# Shaping a minibinder against bacterial ferredoxin

The target is a bacterial ferredoxin.

Target sequence: MSDHNMNECIDNCIKCAVVCVETVKHCLTKGGQHASPEHIGLLQTCADICTVSANAMLRGIEGHKVTCGACAEICRQCAEACERMGDDEAMRRCAEACRRCAESCAQMASM

Starting binder sequence: MSEEMKEKVREAVRELVPDASDEEVERVAELVEEYADNPEEYKDDVDRIGDDVYIFLFRTDKGYLFFIFRYEDGELTELEVLVFKRR

Here is the predicted structure of the unmutated complex.
Amino acid sequence: MSDHNMNECIDNCIKCAVVCVETVKHCLTKGGQHASPEHIGLLQTCADICTVSANAMLRGIEGHKVTCGACAEICRQCAEACERMGDDEAMRRCAEACRRCAESCAQMASM
Amino acid sequence: MSEEMKEKVREAVRELVPDASDEEVERVAELVEEYADNPEEYKDDVDRIGDDVYIFLFRTDKGYLFFIFRYEDGELTELEVLVFKRR
Repeated sequence: MSDHNMNECIDNCIKCAVVCVETVKHCLTKGGQHASPEHIGLLQTCADICTVSANAMLRGIEGHKVTCGACAEICRQCAEACERMGDDEAMRRCAEACRRCAESCAQMASM
Repeated sequence: MSEEMKEKVREAVRELVPDASDEEVERVAELVEEYADNPEEYKDDVDRIGDDVYIFLFRTDKGYLFFIFRYEDGELTELEVLVFKRR
């Protein structure tokens, strides 16, 4: 049971990291509000923390609870930022991936 | 999927699972080729994350292979694989 939850969290983190990187590319192409330094920086930070969280879990270190906690919070902020961008399919995909990751990371951090 | 791309898959499999048999390595390469050539037919396993970008996450007890498929005009033009080792 806990291995299933951890594997699901690893899946979510790896997918979210790549989605955030692709979303940066989308946002830079779109320009304007999407390409604000704050939004781009948040997406890049989200990709970074998701990668760190996935690797901490894969390495089996106790510290993964700390990185999962940070990942959950950053992913929640990233999802909210994407949701504010209106009717944009790339924003919807990114927000969905970030929320899924935030939920599973929050569970891992509290276990 | 080109033979060059299949070789990338084989190399990634051996990086993650060094003791995999030739048959196991080829089986994974064939699975990845099937998914890369038909991503819309395997939506349970292959996720679309952009207009021309699909991903497939392959899990083993040694870690993960994460495949990124990029297309131009419906044709697969890039296969990227990331290796996440369980330690």

Every structure and binding effect described here is a computed prediction, and none has been measured.

## The binder's first two strands

In what direction, if any, would R48Q move binding to the target? In neither: predicted binding stays about where it was. R48, on the binder's first strand, sits near another positive residue, target R93. Neutral glutamine rests against R93 and makes a backbone hydrogen bond with it, but this tidier chemistry brings no clear benefit. The starting design remains the incumbent, the best design so far.

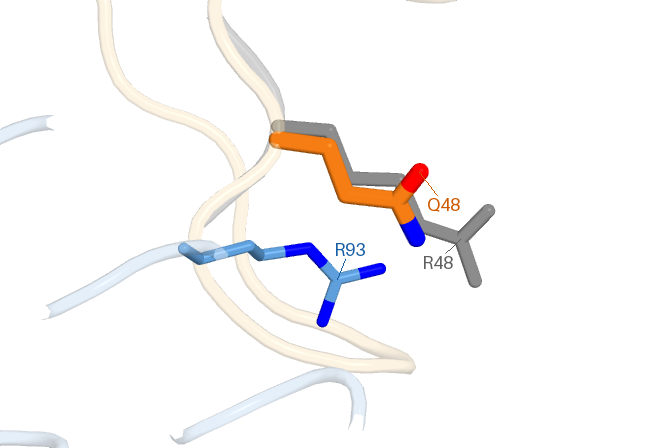
R48Q beside target R93, with the old side chain in gray, the new one in orange and the target's residues in blue. Here and below, any dashes link polar atoms that lie close in one sampled model; the discussion ignores those that don't recur across predictions.

Suppose I55K were present. Would this become a poorer binder? Yes, it is predicted to be poorer. On the second strand, I55 lies against target K15, and with lysine in its place the binder cannot be positioned reliably. Trading a hydrophobic contact for two neighboring positive charges is a plausible cause. The change is dropped.

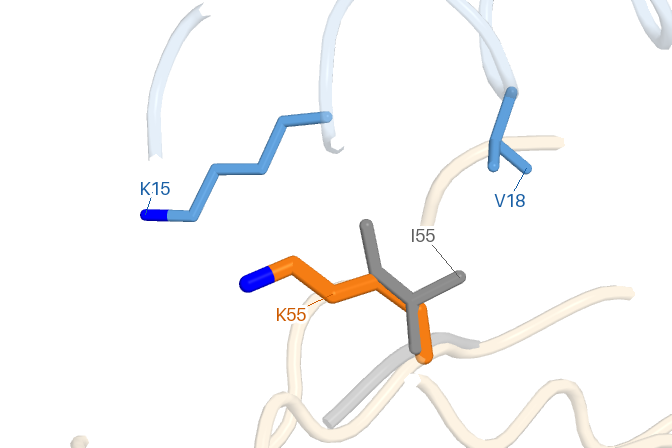
I55K, shown with target K15 and V18.

What does I49V/R70F do to binding? It is expected to impair it, so the incumbent stays. Binder I49 covers target V19 and E22, while R70, on the third strand, forms a salt bridge with E22 close to target K25. The mutant has no dependable bound structure. Valine shortens one side chain and phenylalanine removes the other's charge, and either could be responsible.

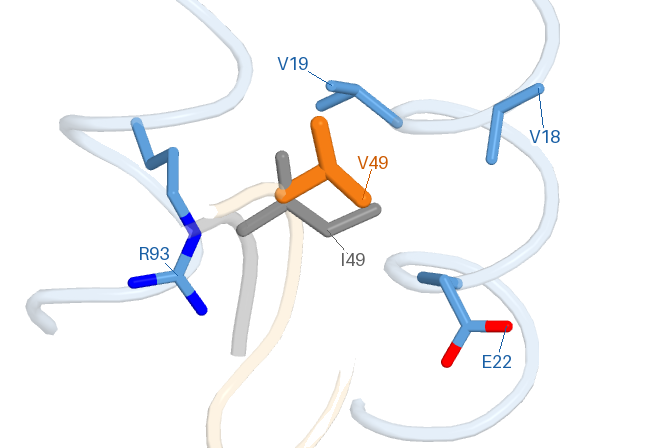
I49V among target V18, V19, E22 and R93.

Would V53S help or hurt the interaction? It is predicted to help, and this mutant becomes the incumbent. Valine and serine at this second-strand position both only graze target E22. Elsewhere, binder D51 gains a salt bridge with target R93, and binder F84 meets target N55. A small polar residue may suit this charged neighborhood better, though its own contacts do not explain the gain.

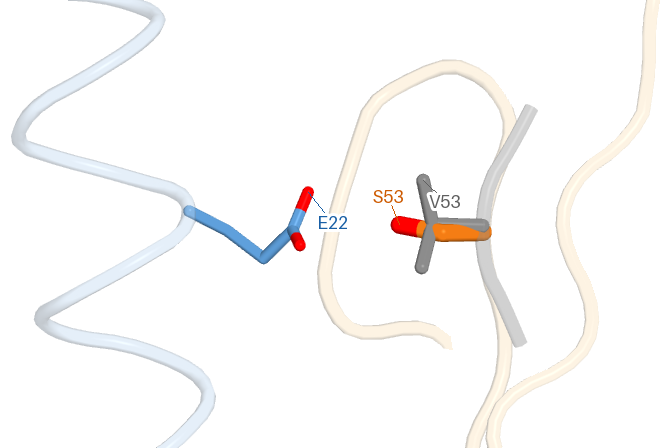
V53S next to target E22.

Which way, if any, would G50L move binding? Sharply downward, according to the prediction, and it is not kept. G50, on the first strand, has only a glancing contact with target R93. Leucine reaches target H26, but binder D51 loses its bridge to R93, binder I49 leaves target V19, and binder E80 approaches the similarly charged target E22. In this design, accommodating leucine seems to unsettle the surrounding interface.

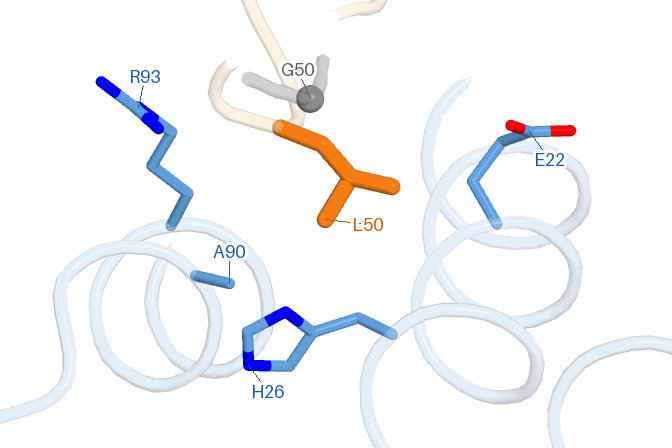
G50L with target E22, H26, A90 and R93.

Suppose the binder carried R48Q/K85R. Would it bind more poorly? No, it is predicted to bind better, and both changes are carried forward. Glutamine removes the positive charge near target R93 and hardly touches that residue. On the fourth strand, lysine and arginine at position 85 both just brush target L58. R48Q alone was neutral in an earlier design and K85R is untested alone, so the credit belongs to the pair.

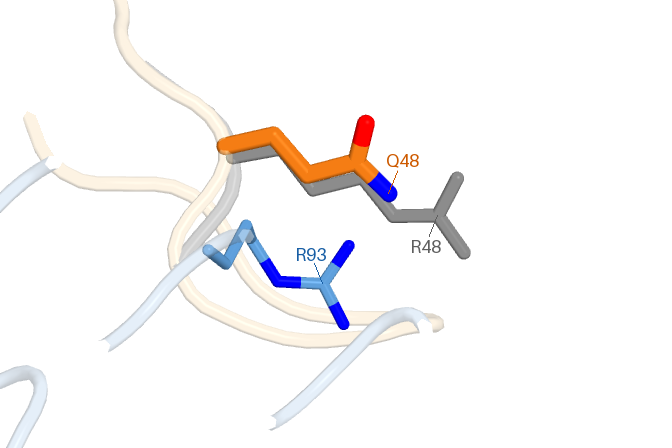
R48Q and the nearby target residue R93.

## The third strand opposite target D11

What does Y64R do to binding? It enhances predicted binding and joins the incumbent. Binder Y64 hydrogen-bonds to target N7, including its backbone, and leans on target I10 and L58. Arginine keeps a hydrogen bond to N7 and adds a salt bridge with target D11, which binder R59 now bridges as well. Positive charge beside this aspartate appears to be worth more than the aromatic packing it replaces.

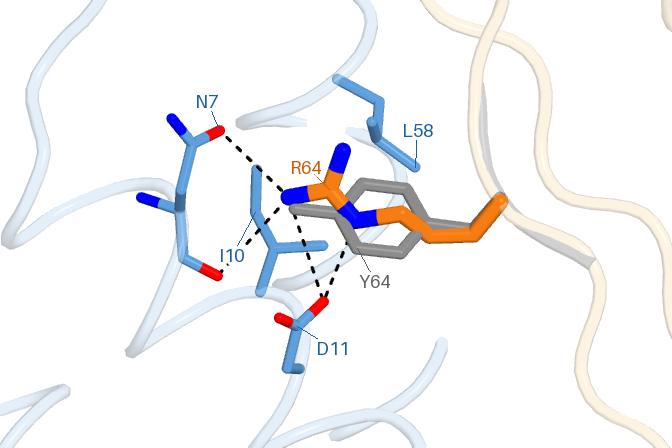
Y64R facing target N7, I10, D11 and L58.

## The surface from target K15 to H26

Would I49L/D51E help or hurt? It would hurt badly, by prediction, and the incumbent stands. Binder position 49 shifts from target V19 and E22 to V18, while the longer glutamate at loop position 51 loses the salt bridge with target R93. Both changes preserve chemical class, which suggests that shape and reach matter here, although their effects cannot be separated.

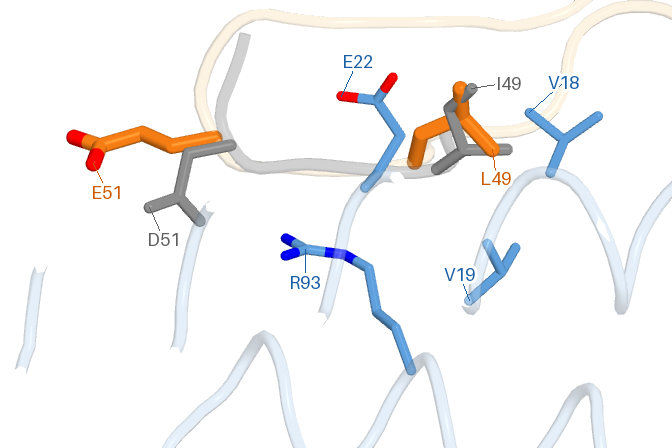
I49L/D51E with target V18, V19, E22 and R93.

In what direction would I55F move binding, if at all? Downward in the model, so isoleucine stays. In the incumbent, I55 touches target V18. Phenylalanine touches both V18 and target K15, and further contacts appear elsewhere, including binder L57 against target I14. These gains do not explain the decline, and they show that a mutant can touch more of the target yet fare worse.

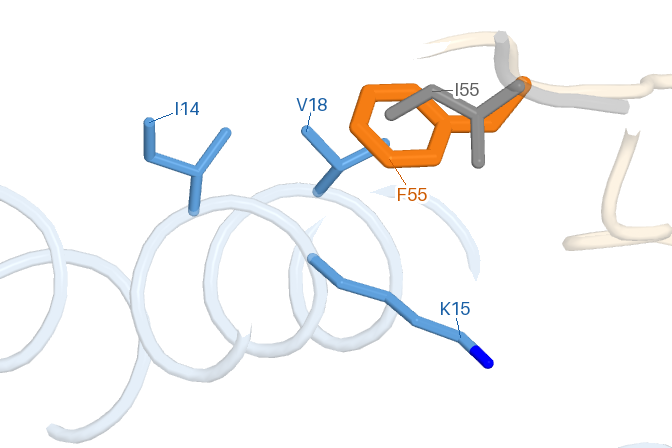
I55F opposite target I14, K15 and V18.

Suppose G50L were added to the present incumbent. Would binding suffer? No, it is predicted to be about as good as before, and glycine is retained. Leucine again exchanges a faint contact with target R93 for packing against target H26. Binder L57 gains contacts while I55 and F84 lose some. This time the bridge from binder D51 to R93 survives, which may be why a previously damaging change is tolerated.

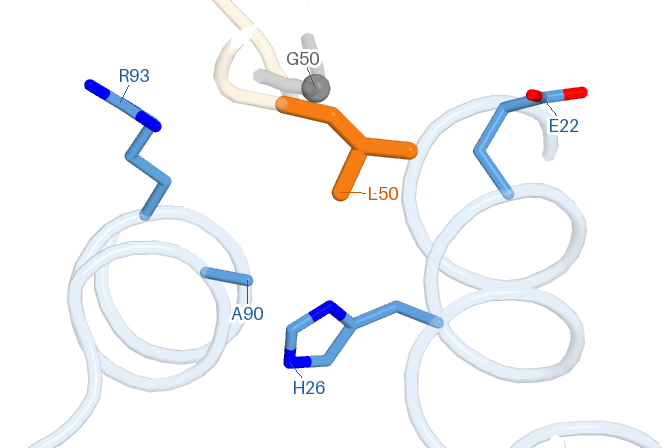
G50L amid target E22, H26, A90 and R93.

What does G50E do to binding? It severely impairs modelled binding and is discarded. Where glycine only skirted target R93, glutamate skirts target E22, H26, A90 and R93 without engaging any firmly. Binder D51 loses its salt bridge, and binder I55 leaves target V18. Across the position 50 mutants, large setbacks coincide with loss of that bridge, suggesting that it matters more than side-chain size alone.

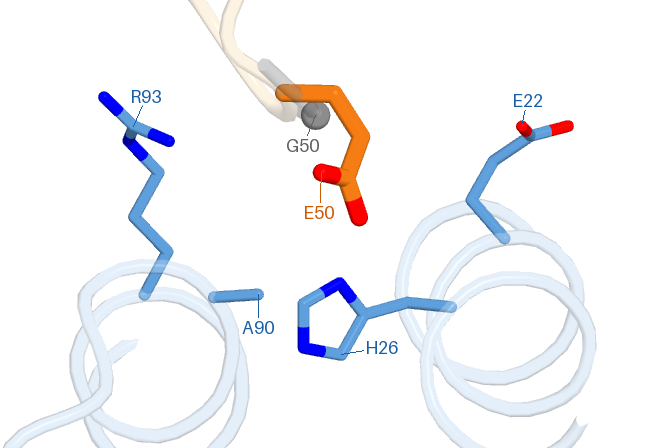
G50E near target E22, H26, A90 and R93.

## The hydrophobic patch at target I14, V18 and V19

Would F66L help or hurt the interaction? The prediction is that it helps, and the mutant takes over as incumbent. On the third strand, F66 contacts target I14, whereas leucine spans I14 and V18. Binder L57 also settles against target I14 and K15, although binder I68 and F84 give up contacts. The smaller, more flexible side chain may let the sheet fit the target helix more comfortably.

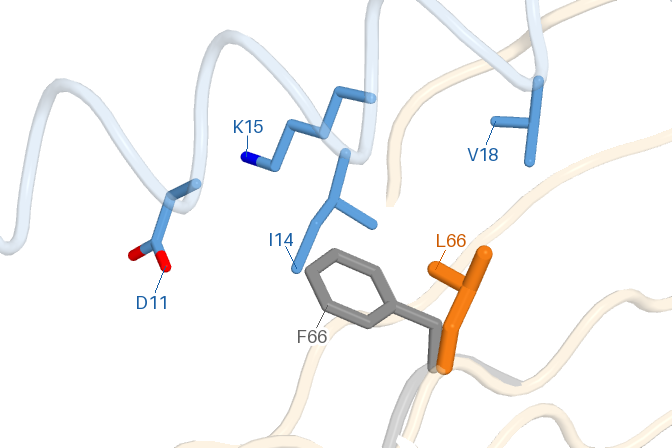
F66L with target D11, I14, K15 and V18.

Which way would I49Y shift binding, if either? Predicted binding goes down, and I49 is kept. Tyrosine retains isoleucine's contacts with target V19 and E22 and adds V18. However, binder Q48 no longer rests on target R93, and binder S53 loses the hydrogen bond it makes to E22 in the incumbent. The bulky ring may be displacing its neighbors.

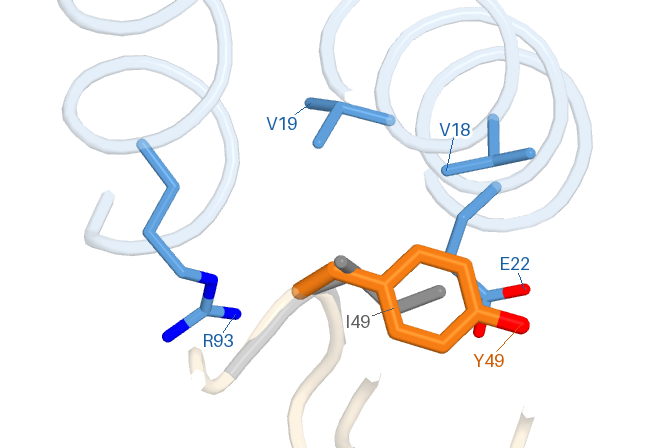
I49Y alongside target V18, V19, E22 and R93.

Suppose I49E/R87Q were present. Would this be a poorer binder? Yes, it is expected to be, so neither change is kept. Glutamate replaces packing on target V19 and E22 with a negative charge beside E22, and binder S53 loses its hydrogen bond there. At the binder's tail, glutamine preserves the backbone hydrogen bond to target L58 and the contact with target R59. Position 49 is the likelier cause, though it is not isolated.

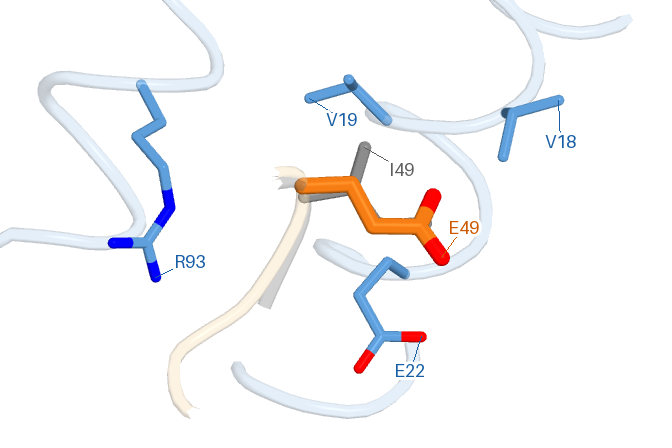
I49E with target V18, V19, E22 and R93.

What does I55R/F84M do to binding? It is computed to impair it greatly, leaving the incumbent in place. Binder I55 lies against target K15, and F84, on the fourth strand, against target I14. The mutant's placement is too uncertain to reveal new contacts. As with I55K, repulsion from K15 is plausible, but losing the ring at position 84 could also contribute.

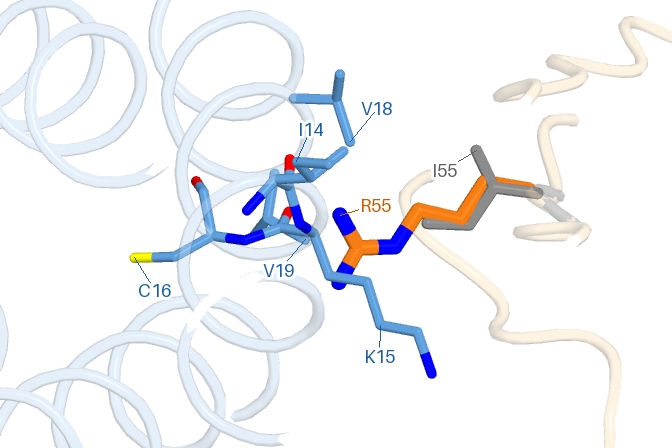
I55R, with the mutant overlaid on the earlier design's pose, near target I14, K15, C16, V18 and V19.

## Target D11 and the binder's tail

Would R59V/R87K help or hurt? Neither, really: predicted binding is about the same, and the incumbent holds. On the binder's second strand, valine gives up arginine's contact with target N7 and its salt bridge to target D11. Lysine at position 87 keeps the backbone bond to target L58 but loses contact with the target's own R59. Binder R64 may be partner enough for D11, or renewed packing between binder I68 and target V18 may compensate.

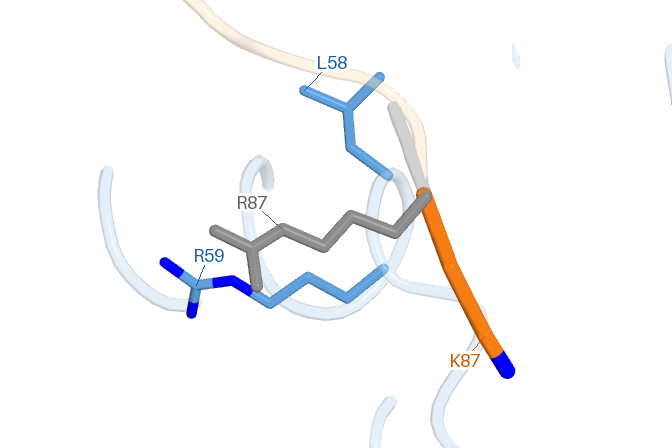
R87K beside target L58 and R59.

## The whole interface

The best design carries R48Q/V53S/Y64R/F66L/K85R and is predicted to bind far better than the starting design, with a confidently modelled interface.

Final binder sequence: MSEEMKEKVREAVRELVPDASDEEVERVAELVEEYADNPEEYKDDVDQIGDDSYIFLFRTDKGRLLFIFRYEDGELTELEVLVFRRR

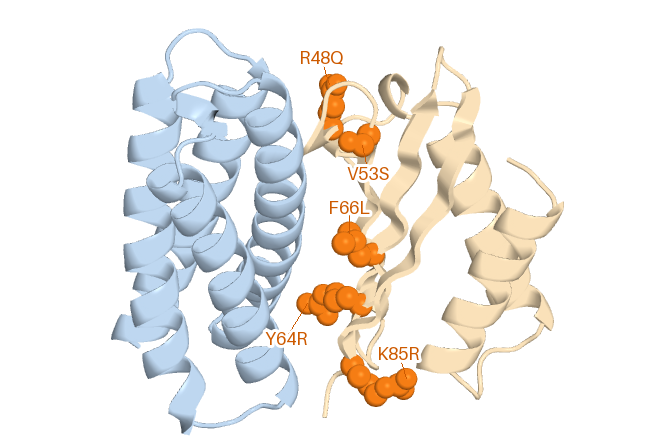
The whole final complex, with the target in pale blue, the binder in pale orange and side chains that differ from the start as orange spheres.

What does this target want from a binder? The predictions favor a center of medium-sized aliphatic side chains, with binder I49, I55, L57 and L66 covering target I14, K15, V18 and V19. Leucine outperforms phenylalanine at position 66, and every mutant that replaces isoleucine at 49 or 55 fares worse, though several carry a second change.

Around that center, the predictions favor complementary polar groups. Arginine at binder position 64 pairs with target D11, binder R70 with target E22, and binder D47 and D51 with target K15 and R93, respectively. A small serine at position 53 offers E22 a hydrogen bond, while Q48 and R85 are supported only as a pair. Binder positions 59 and 87 appear more forgiving, the latter probably because it holds target L58 through its backbone.

The predictions argue against aromatic bulk at binder positions 49 and 55, negative charge at 49 or 50, and positive charge at 55. They also favor keeping glycine at 50 and aspartate at 51, since every mutant seen to lose the salt bridge to target R93 is predicted to bind far worse.